User: The standout residue at this site is a histidine, the one on which HPr proteins carry a phosphoryl group. The target is phosphocarrier protein HPr from a Planctomycetaceae bacterium: MTAATQELPQGPGPLTARRRVVFTRASGLHLRPADQLVRRAAAFQADIWLEGPGGRASGKSLLDLMVLAAACGTMLEIEARGPDAEEAVAALAALIGTGFEASEEGGHYAR

The starting minibinder is: SSPELERRIKKKAKKIFDVQLKGDPLTKEEIEKVYNLTVEAAAKKFGLKESDPEIMKELRKIIREVLDEVLKEIQ

Computed backbone of the complex, before any changes:
Amino acid sequence: MTAATQELPQGPGPLTARRRVVFTRASGLHLRPADQLVRRAAAFQADIWLEGPGGRASGKSLLDLMVLAAACGTMLEIEARGPDAEEAVAALAALIGTGFEASEEGGHYAR
Amino acid sequence: SSPELERRIKKKAKKIFDVQLKGDPLTKEEIEKVYNLTVEAAAKKFGLKESDPEIMKELRKIIREVLDEVLKEIQ
Repeated sequence: MTAATQELPQGPGPLTARRRVVFTRASGLHLRPADQLVRRAAAFQADIWLEGPGGRASGKSLLDLMVLAAACGTMLEIEARGPDAEEAVAALAALIGTGFEASEEGGHYAR
Repeated sequence: SSPELERRIKKKAKKIFDVQLKGDPLTKEEIEKVYNLTVEAAAKKFGLKESDPEIMKELRKIIREVLDEVLKEIQ
């Protein structure tokens, strides 16, 4: 006879990672940086969210990010849940913290 | 009710357009994309029936008025 009692849904389930980052882009989180963020987030299996004063947005939804409307100086919390959650948070924090274009130009292509 | 809803829609659209359009200059195509996404966002935020063409026509009209005003402020 097999007992089917389970207290937790999944023991080795998705990892959770969080990182706070200040949004430093003077022009704010408008269409272009939002699109870059969505494309970067799409490379990861984890679910990704950004939270700020304007609310919580999926990092994989261009619509959500536009509505978030983060301005320069806004503190954002990145949360990811999934097998690559830590990598996702690190990548998005780097993208946001370096102002998007500077990170893509100075760092990634040269390295 | 309806005038209050329209006021809330306009306020939401204005906030989005201020961030989206008053930063970096956008192309005409990008501005239209911002507009269309804003319409979708407002429909979801305020629980409007997106499958109803008359409701969406009214929403688009309201948000287009806000877009035109913000664009005039920029230029």

How do they meet?

Advisor: The binder's first helix and following loop sit around that histidine, target H30, and the arginines R25 and R32. Its second helix lies against the target's hydrophobic L31, L63 and M66. All structures and binding outcomes here are computational estimates, and none has been measured.

User: The first round is I16L/V19H, in the binder's first helix. I16 rests on target M66, and V19 on target A69. What happens?

Advisor: The pair ranks higher and is carried forward. Binder L16 only grazes target M66 and V67, but H19 reaches target G28, L29 and A69, taking over from binder Q20 a hydrogen bond to the L29 backbone. That broader contact probably helps, though the two substitutions are not separated.

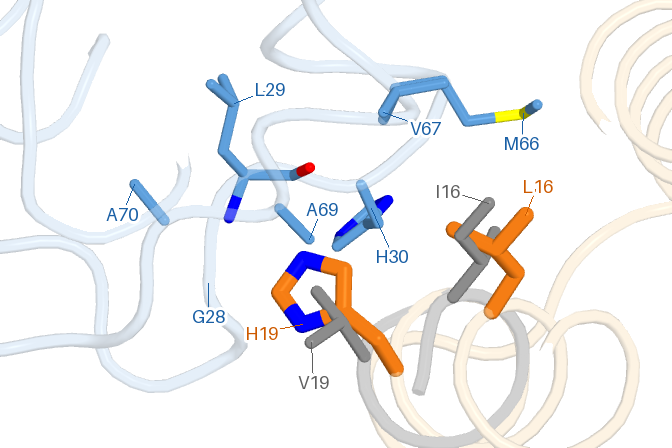
I16L and V19H near target L29, M66 and A69, with old side chains gray, new ones orange and target residues blue. Dashes in these pictures mark polar contacts in a single prediction; only those that persist from model to model count as bonds in the text.

User: What about E30D/V34F, in the second helix? Both old residues touch target L31, and E30 forms a salt bridge with target R32.

Advisor: It ranks far lower than the best design so far, with no reliable binding arrangement. Aspartate may fall short of the arginine, and phenylalanine may crowd the leucine.

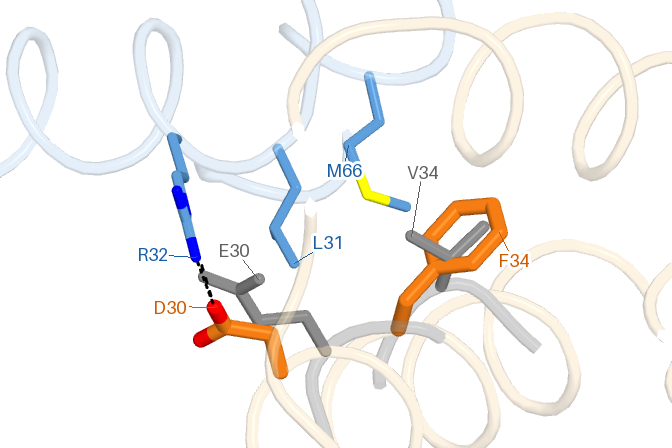
E30D and V34F beside target L31 and R32.

User: And D24T/A41T? The binder's loop residue D24 pairs with target R25 and hydrogen-bonds to S27 and H30. A41, in the second helix, brushes target L63, M66 and V67.

Advisor: This is a much poorer predicted binder, and its placement is uncertain. Threonine removes the charge facing target R25 and adds bulk at binder position 41; either could matter.

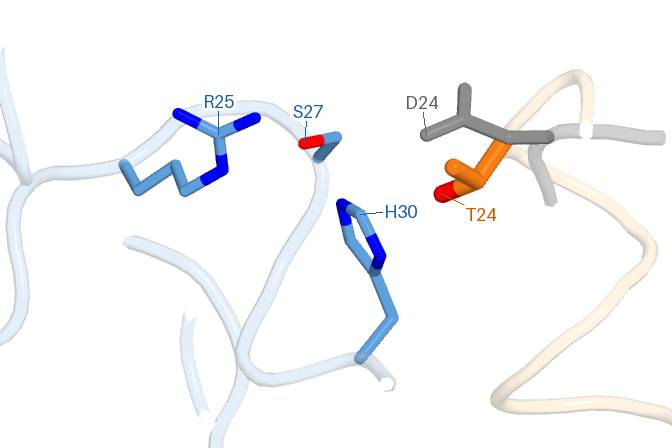
D24T beside target R25, S27 and H30.

User: Next is L26W/L37V. Binder L26, in the loop, leans on target R32, while L37, in the second helix, covers target L62, L63 and M66.

Advisor: The change is predicted to impair binding greatly. Binder W26 adds contact with target H30, but V37 misses target L62, and binder D24 loses its salt bridge and hydrogen bonds. The large ring may disturb the loop while valine underfills the hydrophobic patch.

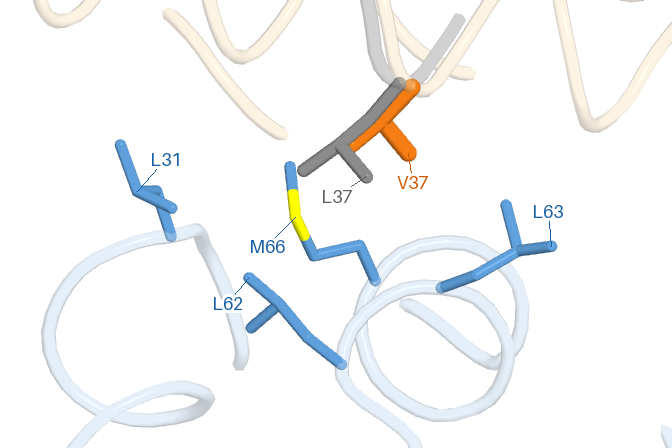
L37V against target L62, L63 and M66.

User: How does D24W/E30L fare? The old acids pair with target R25 and R32, respectively.

Advisor: It is predicted to be very harmful, and no dependable complex emerges. Both arginines lose their charged partners, which hydrophobic side chains probably cannot replace.

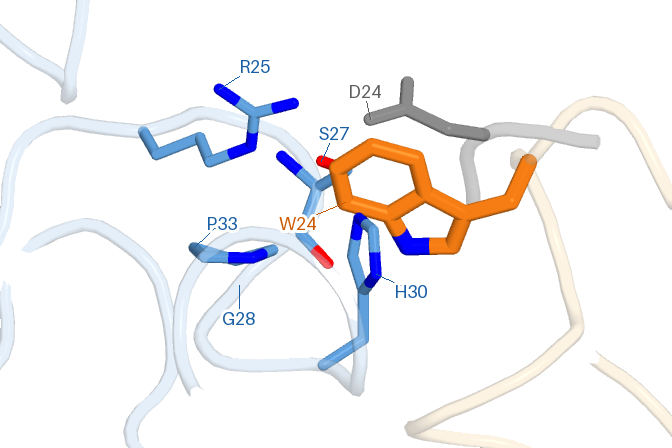
D24W overlaid on the earlier design's pose, near target R25, S27 and H30.

User: What of V34F/A41K? V34 touches target L31, and A41 sits at the edge of target L63, M66 and V67.

Advisor: The variant ranks far lower, without a trustworthy pose. Phenylalanine again may be too large, and lysine would bring a charge up to a hydrophobic surface.

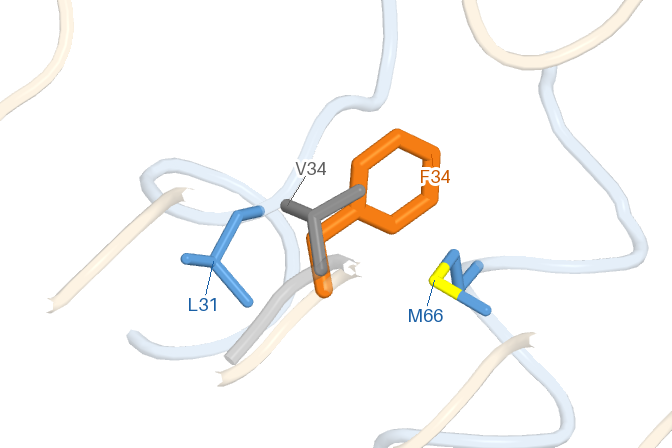
V34F overlaid on the earlier design's pose, beside target L31 and M66.

User: Then comes H19L/K44Y. H19 bonds to the target L29 backbone, and K44, in the second helix, lies on target L63.

Advisor: The pair is predicted to be strongly deleterious. Binder L19 keeps only target A69, Y44 finds no stable contact, and binder D24 loses touch with target S27 and H30. Leucine's side chain cannot hydrogen-bond, which may loosen this end of the interface.

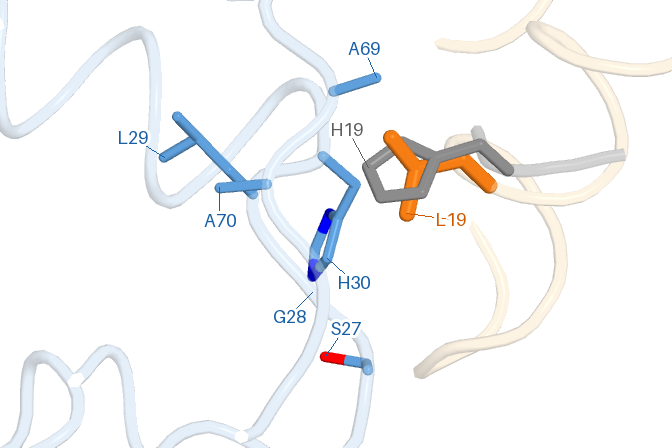
H19L near target G28, L29 and A69.

User: And E30D/K33R? Both old residues flank target L31 from the second helix, with E30 also bridging to target R32.

Advisor: It ranks lower. Binder R33 stays on target L31 and gains a salt bridge to target D35, but D30 no longer reaches target R32. The new ion pair apparently does not make up for the old one.

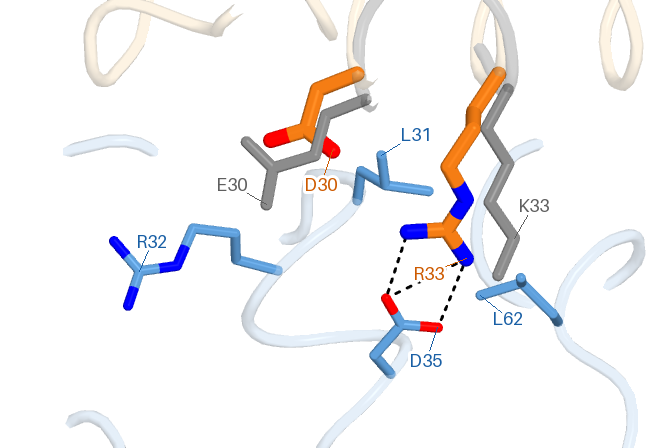
E30D and K33R near target L31, R32 and D35.

User: What does A41T/K44S do? A41 skims the target's hydrophobic patch, and K44 rests on target L63.

Advisor: It is predicted to impair binding severely, leaving the complex ill-defined. Serine lacks lysine's long carbon chain for covering the leucine, and threonine may fit poorly in alanine's place.

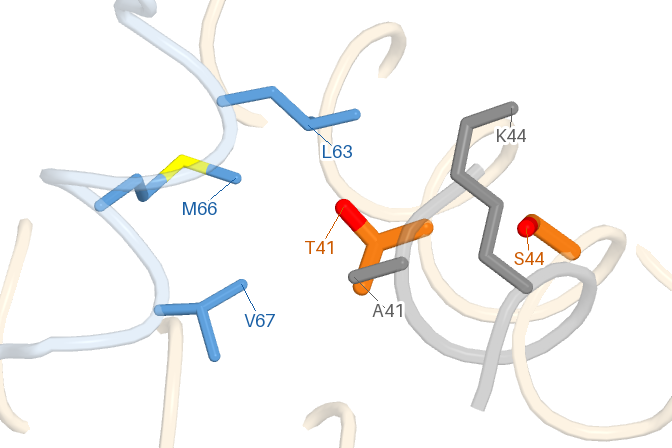
A41T and K44S beside target L63, M66 and V67.

User: Consider L16N/G23E. L16 lightly touches target M66 and V67, and G23, in the loop, just meets target S27.

Advisor: This is a poorer predicted binder. Binder E23 settles against target S27, while N16 retains only slight contact with target M66. A polar amide may suit that hydrophobic edge badly, though the glutamate could also be responsible.

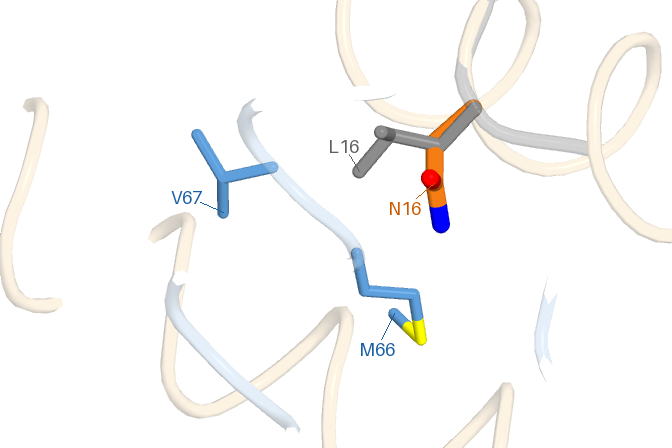
L16N near target M66 and V67.

User: How about H19Y/L37Y? H19 contacts target G28, L29 and A69, and L37 contacts target L62, L63 and M66.

Advisor: It ranks much lower. Both tyrosines keep those partners, and binder Y19 even adds a hydrogen bond to the target A70 backbone, so the contacts do not explain the drop.

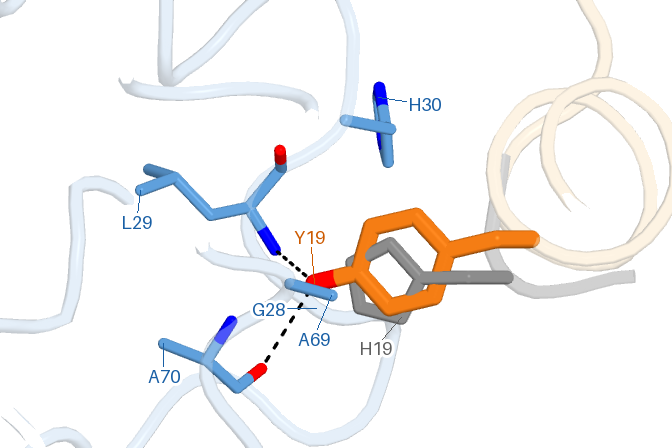
H19Y beside target G28, L29, A69 and A70.

User: And V34I/E40I, in the second helix? V34 meets target L31, and E40 meets target L63.

Advisor: The pair is predicted to be neutral and is not kept. Each isoleucine holds the same partner, although binder D24 and E30 shed some contacts. These positions seem to accept a medium-sized aliphatic side chain.

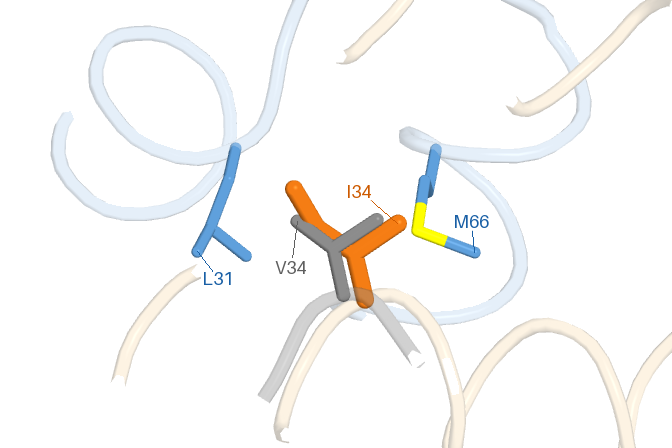
V34I beside target L31 and M66.

User: What about D24E/E54K? D24 engages target R25, S27 and H30, whereas E54, in the third helix, has no lasting target contact.

Advisor: This is predicted to improve binding and becomes the best design so far. Binder E24 gives up the hydrogen bonds to target S27 and H30, but still lies on H30 and now forms salt bridges with both R25 and R32. Its extra reach is the likely reason, although K54, which stays off the target, could contribute indirectly.

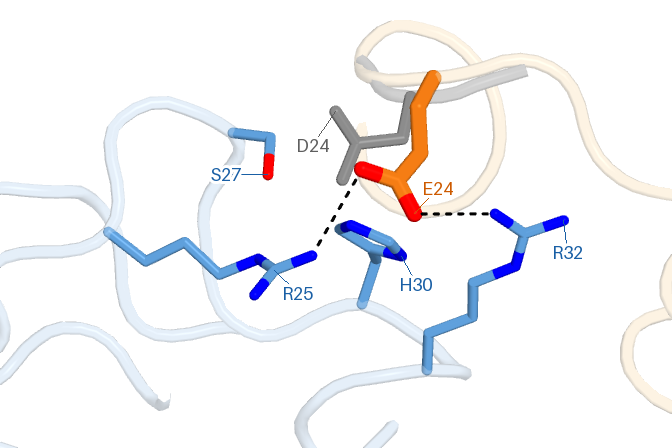
D24E among target R25, S27, H30 and R32.

User: Next is P25E/L37I. The backbone of the binder's loop residue P25 hydrogen-bonds to target R32, and L37 sits on target L62, L63 and M66.

Advisor: It is predicted to be harmful. Those contacts all persist, so the cause is unclear. Proline may brace the loop, or leucine's shape may fit the patch better.

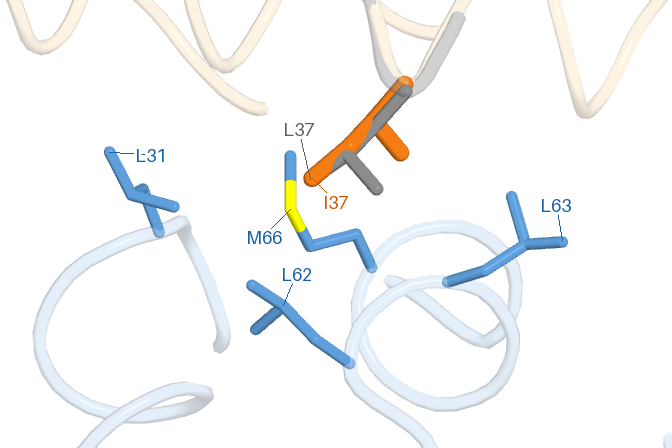
L37I against target L62, L63 and M66.

User: And P25E/L37W, replacing the same residues with the same contacts?

Advisor: It ranks far lower, with no convincing pose. It differs from the previous variant only at binder position 37, so tryptophan accounts for the further drop, probably through excess bulk.

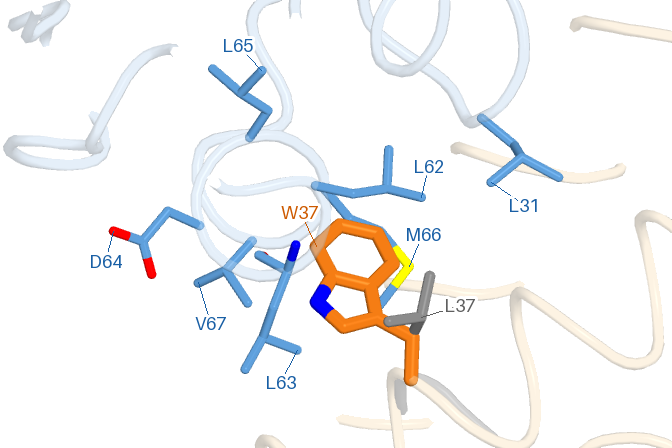
L37W overlaid on the earlier design's pose, near target L62, L63 and M66.

User: What happens with E30S/E40L? E30 touches target L31 and pairs with R32, while E40 touches target L63.

Advisor: The result is a far poorer predicted binder that cannot be placed reliably. Since binder position 40 accepts isoleucine in another variant, suspicion falls on serine, which lacks both glutamate's charge and its length.

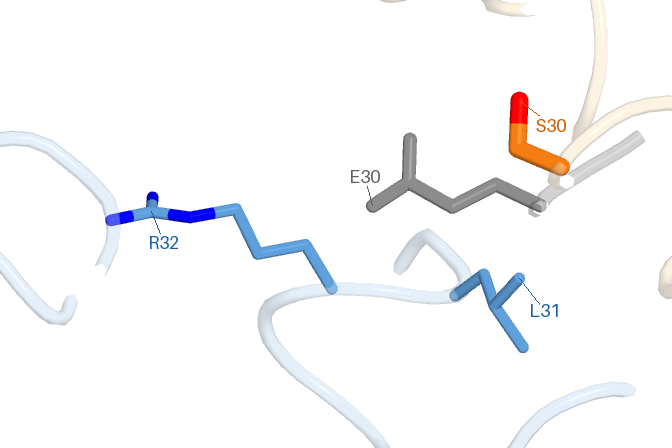
E30S beside target L31 and R32.

User: How does K12Y/G23A do? K12, in the first helix, makes no consistent target contact, and G23 grazes target S27.

Advisor: It is predicted to be beneficial and is carried forward. Binder A23 nestles against target S27 and H30, while Y12 brushes target V67. The added methyl may fill a small gap and steady the loop, but the tyrosine may share the credit.

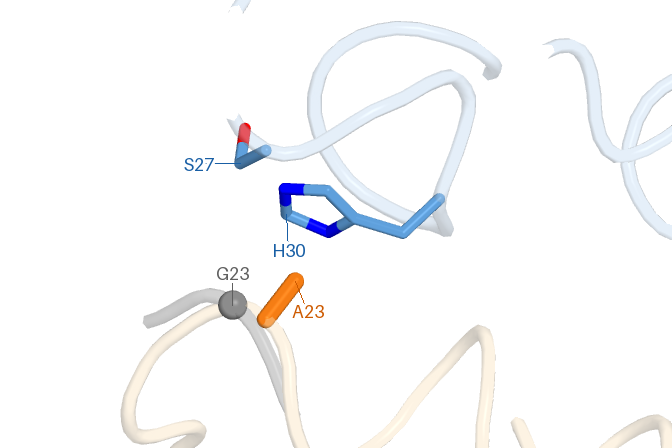
G23A beside target S27 and H30.

User: And L16K/E30S? L16 skims target M66 and V67, and E30 contacts target L31 and R32.

Advisor: It is predicted to be highly deleterious, and the binding arrangement is unresolved. Serine again cannot supply the salt bridge, and lysine would put a charge beside hydrophobic residues.

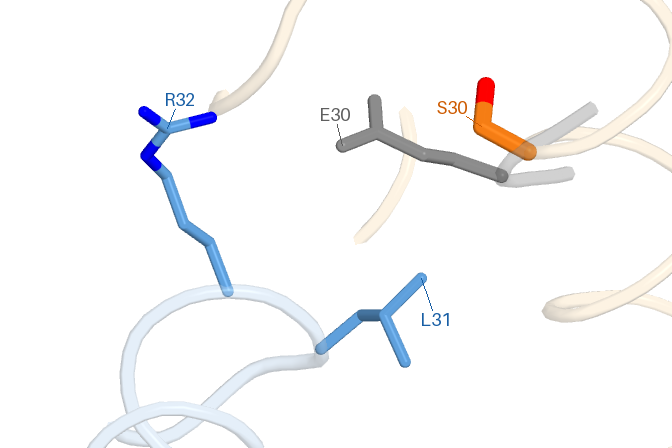
E30S near target L31 and R32.

User: Which design is best overall?

Advisor: The one carrying K12Y/I16L/V19H/G23A/D24E/E54K, which ranks far higher than the start and has a confidently predicted interface: SSPELERRIKKYAKKLFDHQLKAEPLTKEEIEKVYNLTVEAAAKKFGLKESDPKIMKELRKIIREVLDEVLKEIQ

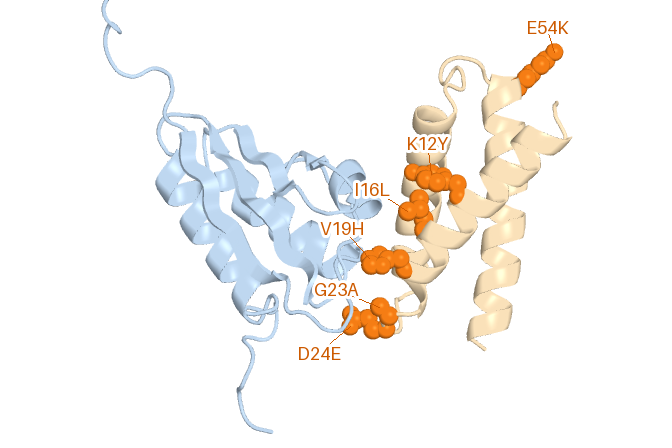
The final complex, with the target pale blue, the binder pale orange and side chains that differ from the start as orange spheres.

User: So what does this target want from a binder?

Advisor: The predictions favor glutamates at binder positions 24 and 30, long enough to reach target R25 and R32. Around target H30, they favor H19 bonding to the target L29 backbone, Q20 bonding to the target L31 backbone, and a loop with a small A23, P25 and L26.

On the hydrophobic side, they favor binder L37 over target L62, L63 and M66, valine or isoleucine at position 34 against target L31, and a small A41. Binder K33, E40 and K44 cover the target's leucines at the rim.

They disfavor shortening or neutralizing binder E30, removing the acid at 24, aromatic rings at 34 or 37, and polar residues at 16 or 41. Because the substitutions come in pairs, most of these single-position preferences remain inferences.